Substitutions in an antibody Fv against a Brevibacillus SET domain protein

The starting design was an antibody Fv modelled with loops from both VH and VL resting against its target, a SET domain-containing protein from Brevibacillus. All structures and binding outcomes here were computed, and none was checked by experiment.

Target sequence: MLRIEYIEGKGRGVIAAKNIKQGTIIERSPVIVIPQNEIPYIFNTVLINYSFSWGSNETAIALGCGSLYNHSYHPNATYYTRIDDMCIVFQALENIQAGQEITIDYGWHPNAFVWE

Starting design: VH: QVQLQQSDAELVKPGASVKISCKASGYGLRFLGMHWAKQKPEQGLEWIGYILAHLGMLKYNEKFKGKATLTADKSSSTAYMQLNSLTSEDSAVYFCKRIAGEHWGQGTTLTVSS VL: DIQMTQSPASLSVSVGETVTITCRASENAEGLVAWYQQKQGKSPQLLVYAASNLADGVPSRFSGSGSGTQYSLKINSLQSEDFGSYYCQHLWKPPYTFGGGTRLEIK

Modelled complex:
Amino acid sequence: MLRIEYIEGKGRGVIAAKNIKQGTIIERSPVIVIPQNEIPYIFNTVLINYSFSWGSNETAIALGCGSLYNHSYHPNATYYTRIDDMCIVFQALENIQAGQEITIDYGWHPNAFVWE
Amino acid sequence: QVQLQQSDAELVKPGASVKISCKASGYGLRFLGMHWAKQKPEQGLEWIGYILAHLGMLKYNEKFKGKATLTADKSSSTAYMQLNSLTSEDSAVYFCKRIAGEHWGQGTTLTVSS
Amino acid sequence: DIQMTQSPASLSVSVGETVTITCRASENAEGLVAWYQQKQGKSPQLLVYAASNLADGVPSRFSGSGSGTQYSLKINSLQSEDFGSYYCQHLWKPPYTFGGGTRLEIK
Repeated sequence: MLRIEYIEGKGRGVIAAKNIKQGTIIERSPVIVIPQNEIPYIFNTVLINYSFSWGSNETAIALGCGSLYNHSYHPNATYYTRIDDMCIVFQALENIQAGQEITIDYGWHPNAFVWE
Repeated sequence: QVQLQQSDAELVKPGASVKISCKASGYGLRFLGMHWAKQKPEQGLEWIGYILAHLGMLKYNEKFKGKATLTADKSSSTAYMQLNSLTSEDSAVYFCKRIAGEHWGQGTTLTVSS
Repeated sequence: DIQMTQSPASLSVSVGETVTITCRASENAEGLVAWYQQKQGKSPQLLVYAASNLADGVPSRFSGSGSGTQYSLKINSLQSEDFGSYYCQHLWKPPYTFGGGTRLEIK
């Protein structure tokens, strides 16, 4: 269903290998959770670049393709965490054609950012 | 291979504002995390803060709260630092540096002169 | 906040000598200390990360050491291209403060 390709200007990204219907669960990515007290050790490493927020004060690395989806302000997919299942679920917001990049909104906006 | 290109040197009057840009090339938006630093000849390097765009995280050195505002535009792979209410104490070279990378921008010289 | 006290502030030495620059952190920095070299008019360049790991392309005459609150950069058999400024920085918890710098000059 998915393949990883280099995308000019974006690095690696996730491409639909076949047509994906709106509402389809694209991937259920298991996570490795980084506890709050370990975040300072990884913050200035490559791992931070692949991280998701997890719970109230942790971060997580998503396995499979989970940490490789690129951002768009007009995404064709969404994601949500399943804390009890230790996974992040990626789901199509619209029909996605084979060969299209699958993108998510990382959720970054100026108003969203204070973790204090 | 990641490269950081900062905007050109600025000569401005006291009280003005300036917005310094730092454009990343070679990788996509997920890697747009930046530290910012100030360097005056007499005072060495000072850490200003970071922005980590894909997690929406910001942190400022308390010394620079109210002076500096960090933003990013993920669609253009560009981080920005705005400096407000400029005084001669703000005259310095300003650097961007990738979080978790070795690469620094080339520096942007700001001169605040009446 | 962790303050980094770097010494000496300047040093005048000859090619071939061995130099040690130190940084003391006001609190445990957990080994997350970087060292940079800066040539006049240029950006800083990473030499050492996580106290003791040499960055790619850095000559083996450079070495870093330390843990807790005490960190050092050592340059064995100094070469003419090693003259410039050196800075430590902790990368544990923000603010990620720098040491005051060391200017290394030819005698």

Numbering is sequential along each chain; binder residues are marked VH or VL, and unmarked residues belong to the target. Phe43, on a target helix, lay among VH Tyr50, VH Leu52, VH Met57, VH Ile99 and VL Tyr96. Nearby, VL Trp92 covered Pro40 and Tyr41. VH His35 hydrogen-bonded to Asn44, VH His54 to the backbone of Ile48, and VH Arg30 to Tyr106 and the backbone of Ser67. Each trial was compared with the reference, the best design up to that point.

Trial 1 changed VH alanine 100 to proline and VL glutamate 30 to glycine. The alanine had touched Asn44 and Thr45, and the glutamate had hydrogen-bonded to Tyr41. The variant was predicted to be a far weaker binder than the reference. It could not be placed reliably on the target, so no contacts explained the loss.

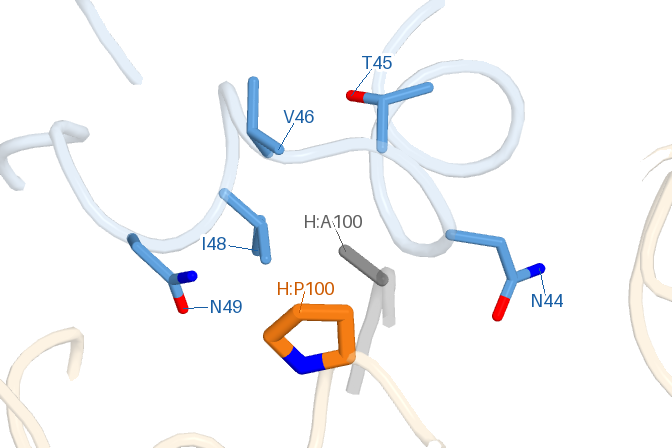
VH alanine 100 to proline near Asn44 and Thr45, with the old side chain gray, the new one orange and target residues blue. These views use one predicted model apiece and draw its polar contacts as dashes; the description keeps to bonds found in a majority of the models.

Trial 2 changed VH leucine 29 to serine and VL glutamate 30 to arginine. The leucine had no stable contact, while the glutamate lay against Tyr41. In the prediction, the pair seemed to help binding, and it became the reference. The serine grazed His71 and Tyr106, the arginine kept the Tyr41 packing without the hydrogen bond, and VH His54 gained a bond to the Ser51 backbone. A small polar residue may have let VH settle better, although either substitution could have been responsible.

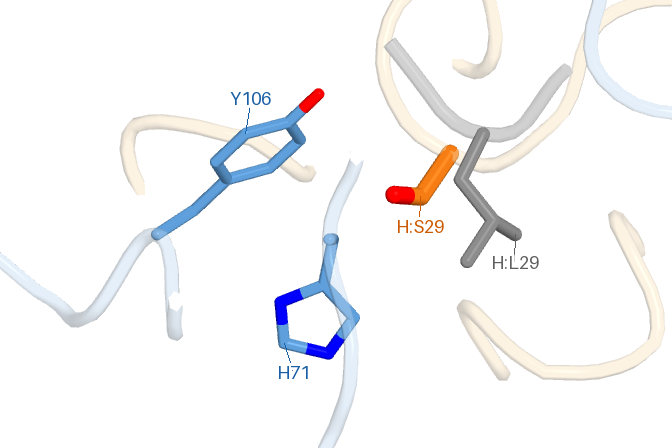
VH leucine 29 to serine, with His71 and Tyr106.

Trial 3 changed VH glycine 28 to aspartate and VH arginine 30 to serine. The glycine had brushed Gly9 and Lys10; the arginine had hydrogen-bonded to Tyr106 and the backbone of Ser67, Leu68 and Tyr69. Predicted affinity fell sharply, and no dependable binding mode emerged. Serine was probably too short to reach the arginine's partners.

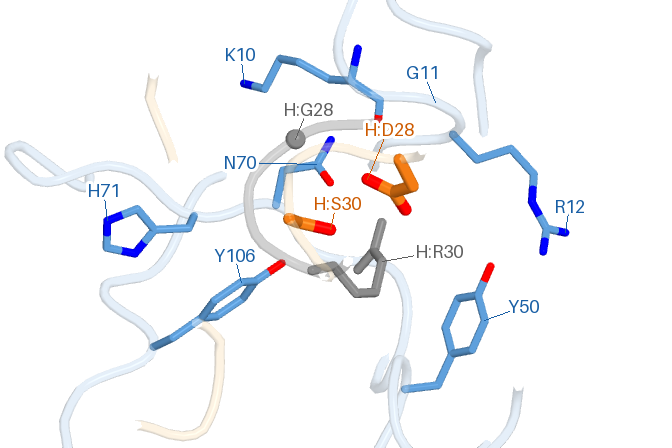
VH glycine 28 to aspartate and arginine 30 to serine, overlaid on the reference pose near Lys10 and Tyr106.

Trial 4 changed VH leucine 52 to glutamate and VL leucine 91 to tyrosine. The former had rested on Phe43 and Ile48, the latter on Asn44. The result was a much weaker predicted binder, with an uncertain position on the target. Burying a charge beside hydrophobic side chains was one plausible cost.

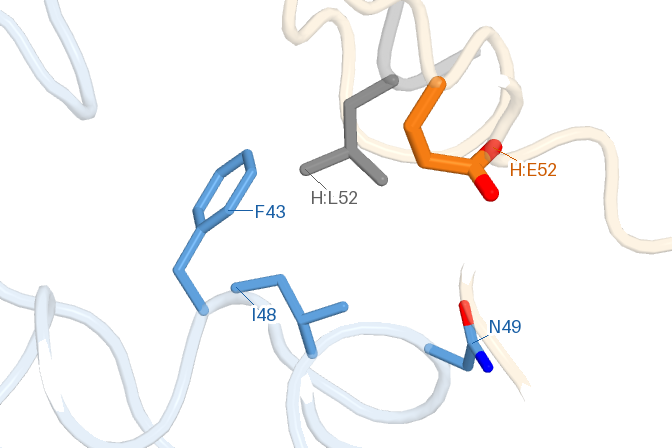
VH leucine 52 to glutamate, overlaid on the reference pose near Phe43 and Ile48.

Trial 5 changed VH tyrosine 50 to valine, VH histidine 54 to tyrosine and VL tyrosine 96 to serine. Both original tyrosines had contacted Phe43, and the histidine had bonded to the backbone of Ile48 and Ser51. The set seemed to hurt modelled binding badly. No trustworthy complex resulted, perhaps because Phe43 had lost its aromatic neighbours.

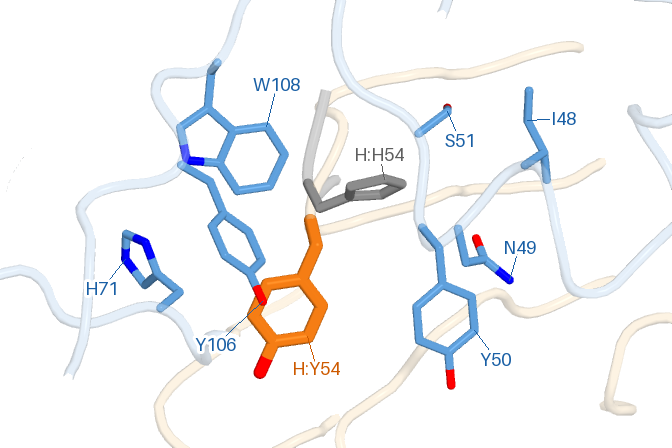
VH histidine 54 to tyrosine, with Ile48, Ser51 and Tyr106.

Trial 6 changed VH glycine 26 to threonine, VH serine 29 to tryptophan and VH alanine 100 to tyrosine. The glycine had skimmed Gly9 through Gly11, the serine had grazed His71 and Tyr106, and the alanine had met Thr45. Computed affinity dropped steeply. The tryptophan nevertheless packed against Asn70, His71 and Tyr106, and the tyrosine against Thr45 and Val46. The added contacts did not explain the loss, though crowding may have contributed.

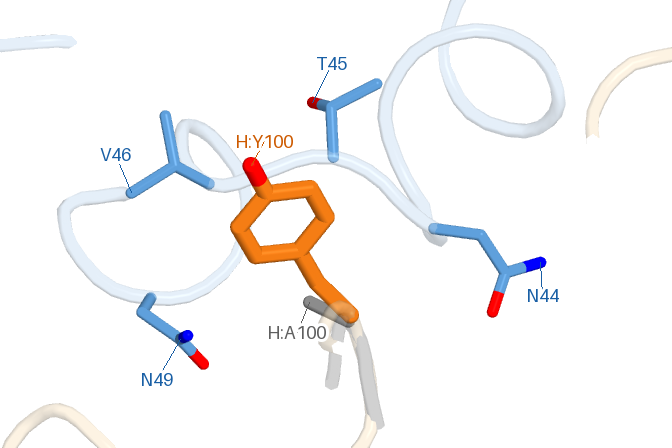
VH alanine 100 to tyrosine, with Thr45 and Val46.

Trial 7 changed VH glycine 28 to lysine and VH alanine 100 to threonine, positions that had bordered Lys10 and Thr45 respectively. This variant was expected to bind far more weakly than the reference. The lysine lay against Lys10, and the threonine made only glancing contacts around Thr45. Like charges may have repelled, or the branched threonine may have fitted poorly.

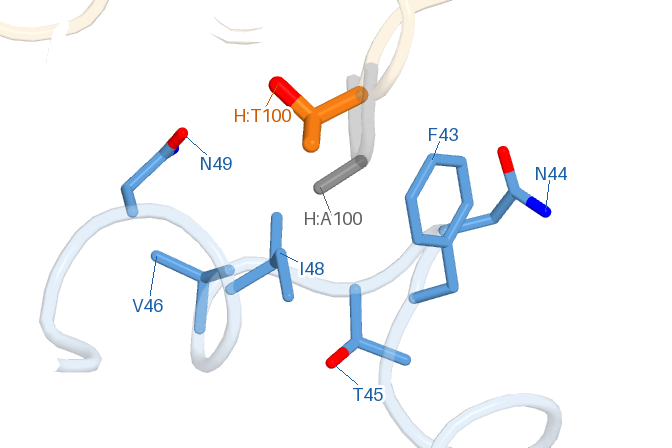
VH alanine 100 to threonine, with Asn44, Thr45 and Asn49.

Trial 8 changed VH phenylalanine 31 to tryptophan and VH leucine 52 to phenylalanine. The first had touched the target's Asn49 and Tyr50, the second Phe43 and Ile48. The pair appeared to hurt predicted binding, though less severely than the earlier losses. Both new rings kept the old partners, which suggested that extra bulk offered no better fit.

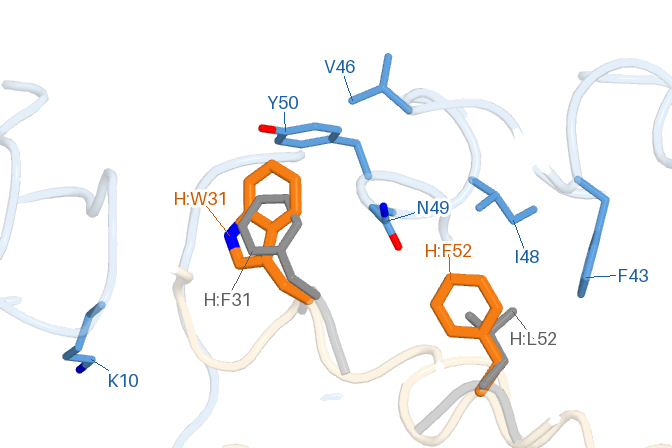
VH phenylalanine 31 to tryptophan and leucine 52 to phenylalanine, with Phe43, Ile48 and Asn49.

Trial 9 changed VH glycine 56 to tyrosine and VL tryptophan 92 to leucine. The glycine had just reached Trp108, and the tryptophan had covered Pro40 and Tyr41. Predicted affinity fell a long way, leaving no credible placement. Leucine may have offered too little surface, or the VH loop may have needed glycine's flexibility.

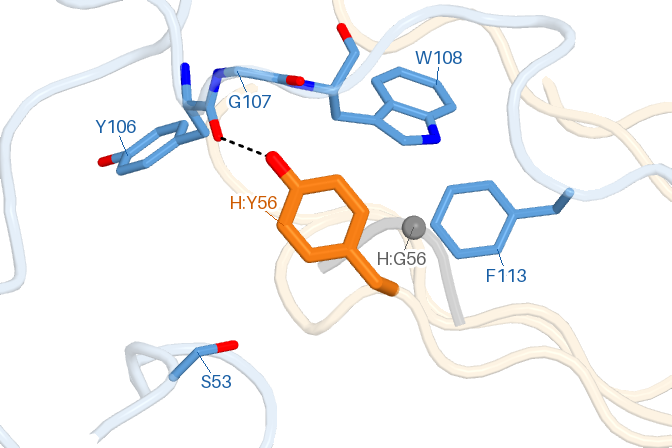
VH glycine 56 to tyrosine, with Trp108 and Phe113.

Trial 10 changed VH arginine 30 to leucine and VL tyrosine 96 to arginine. The original arginine had bonded to Tyr106 and the backbone around Leu68, while the tyrosine had flanked Phe43. The variant was computed to be a far weaker binder, and its orientation was unresolved. Both sites were probably mismatched, since leucine's side chain cannot donate hydrogen bonds and arginine brought charge to a hydrophobic cluster.

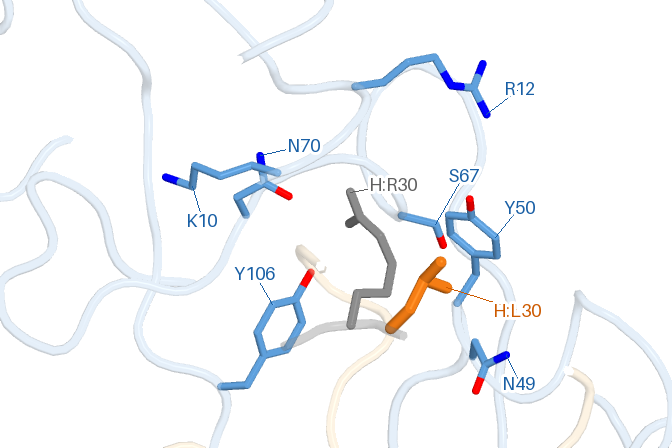
VH arginine 30 to leucine, with the target's Tyr50, Ser67 and Tyr106.

Trial 11 changed VH leucine 52 to valine, VH methionine 57 to leucine and VL arginine 30 to phenylalanine. Their respective partners had been Phe43 with Ile48, Phe113, and Tyr41. The combination seemed to hurt predicted binding greatly. Without a reliable complex the cause was unclear, although shorter VH side chains may have loosened the packing.

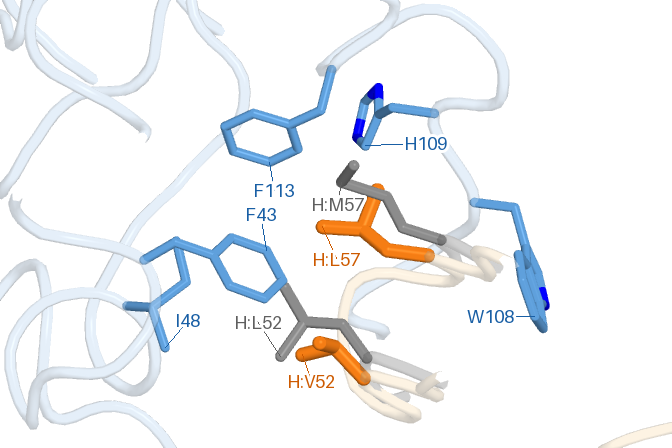
VH leucine 52 to valine and methionine 57 to leucine, overlaid on the reference pose near Phe43, Ile48 and Phe113.

Trial 12 changed VH leucine 55 to phenylalanine and VL tryptophan 92 to lysine. The leucine had contacted the target's Phe52 and Phe113, and the tryptophan Pro40 and Tyr41. Modelled affinity fell heavily, and no convincing arrangement was found. As in trial 9, removal of the broad VL ring was a possible cause.

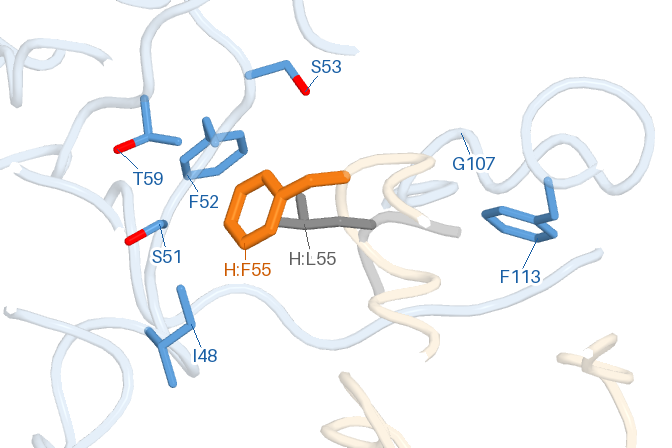
VH leucine 55 to phenylalanine, with the target's Phe52 and Phe113.

Trial 13 changed VH tyrosine 50 to phenylalanine and VH alanine 100 to glycine. These had touched Phe43 and Thr45 respectively. The variant was a stronger predicted binder and became the reference. The phenylalanine stayed on Phe43, the glycine lightly met Asn44 through Val46 and Asn49, and new hydrogen bonds joined the VH Ile99 backbone to Asn49 and the VH Leu55 backbone to that of His109. Trimming a hydroxyl and a methyl group may have allowed a closer fit.

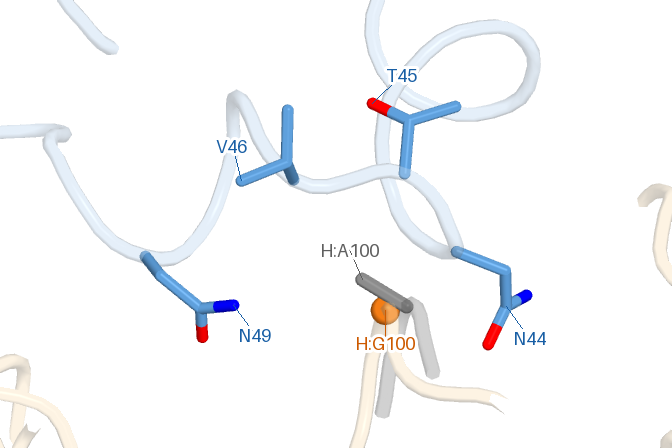
VH alanine 100 to glycine, with Asn44, Thr45 and Asn49.

Trial 14 changed VH phenylalanine 31 to isoleucine, VH alanine 53 to proline and VL tyrosine 96 to phenylalanine. The original phenylalanine had lain on the target's Asn49 and Tyr50, the alanine had no regular partner, and the tyrosine had touched Phe43. The set seemed to help computed binding and was carried forward. The isoleucine made no lasting contact, but the proline met Trp108, and VL Phe96 reached both Phe43 and Trp115. VH Gly28 also gained a backbone hydrogen bond with Lys10, while the bond to His109 disappeared. Wider hydrophobic packing may have outweighed the losses.

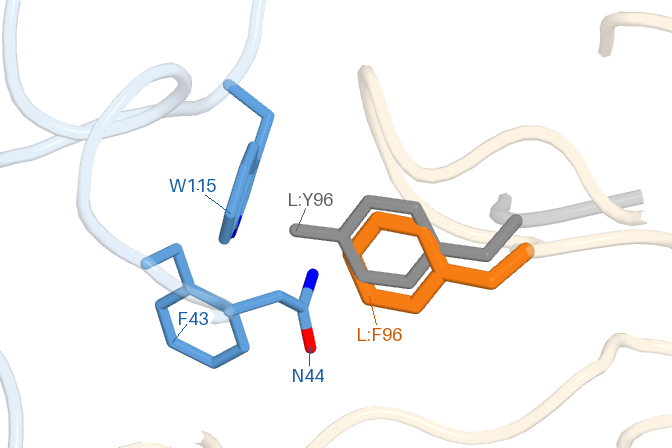
VL tyrosine 96 to phenylalanine, with Phe43, Asn44 and Trp115.

Trial 15 changed VH glycine 26 to lysine, VH phenylalanine 50 to isoleucine and VH glycine 56 to proline. The glycines had brushed the loops around Lys10 and His109 respectively, and the phenylalanine had spanned Phe43 and Trp115. Predicted affinity fell markedly. The lysine found no stable partner, the isoleucine lost Trp115, and the new proline contacted Trp108 and Ala112 while VH Pro53 lost Trp108. The missing ring or a reshaped loop could have accounted for the decline.

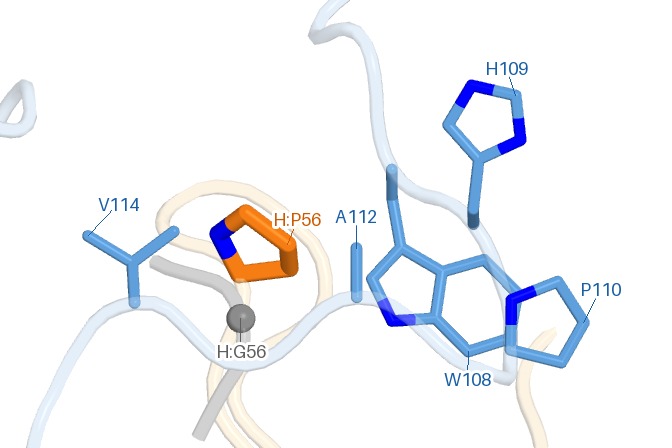
VH glycine 56 to proline, with Trp108 and Ala112.

Trial 16 changed VH leucine 55 to isoleucine, VL leucine 91 to glutamine and VL phenylalanine 96 to leucine. The VH leucine had touched the target's Ile48, Phe52, Ser53 and Thr59, the VL leucine Asn44, and the phenylalanine Phe43 and Trp115. The variant was predicted to bind far more weakly. The isoleucine met only Ser51 and Phe52, and VL Leu96 made no consistent contact. The glutamine stayed on Asn44, but VH His35 lost its hydrogen bond there. Thinner hydrophobic packing was a likely contributor.

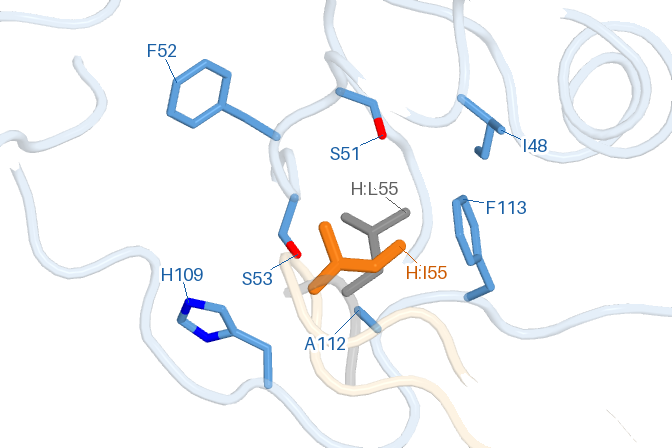
VH leucine 55 to isoleucine, with the target's Ile48, Ser51 and Phe52.

The best design was that of trial 14, predicted to bind far better than the start. It carried Ser29, Ile31, Phe50, Pro53 and Gly100 in VH, and Arg30 and Phe96 in VL.

Final design: VH: QVQLQQSDAELVKPGASVKISCKASGYGSRILGMHWAKQKPEQGLEWIGFILPHLGMLKYNEKFKGKATLTADKSSSTAYMQLNSLTSEDSAVYFCKRIGGEHWGQGTTLTVSS VL: DIQMTQSPASLSVSVGETVTITCRASENARGLVAWYQQKQGKSPQLLVYAASNLADGVPSRFSGSGSGTQYSLKINSLQSEDFGSYYCQHLWKPPFTFGGGTRLEIK

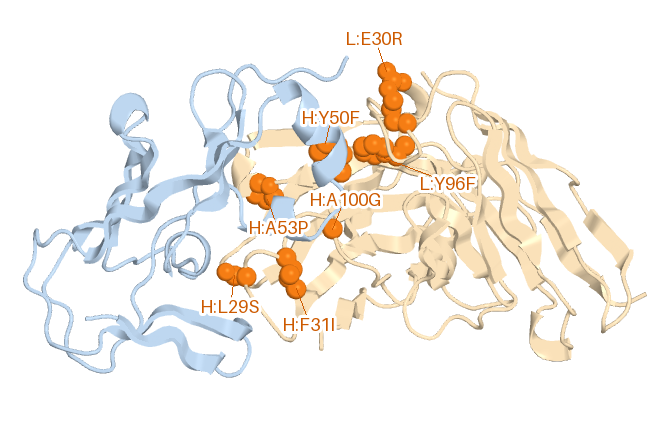
The final complex, with the target pale blue, the binder pale orange and side chains that differ from the start as orange spheres.

Because substitutions always came in groups, the preference at any one position remained an inference. The predictions favored a hydrophobic enclosure for Phe43, with phenylalanines at VH 50 and VL 96 that also reached Trp115, and leucine at VH 52. They favored leucine at VH 55 against the target's Phe52, proline at VH 53 against Trp108, and tryptophan at VL 92 over Pro40 and Tyr41. The polar anchors were VH Arg30 and VH His54, bonding to target backbone, VH His35 at Asn44, and VL Arg30, which formed a salt bridge with Glu116 in the final model.

Small residues were favored at the margins: glycine at VH 26, 28, 56 and 100, and serine at VH 29. The predictions argued against adding bulk at those positions, placing charge beside Phe43, removing the aromatic rings around it, or shortening VH Arg30.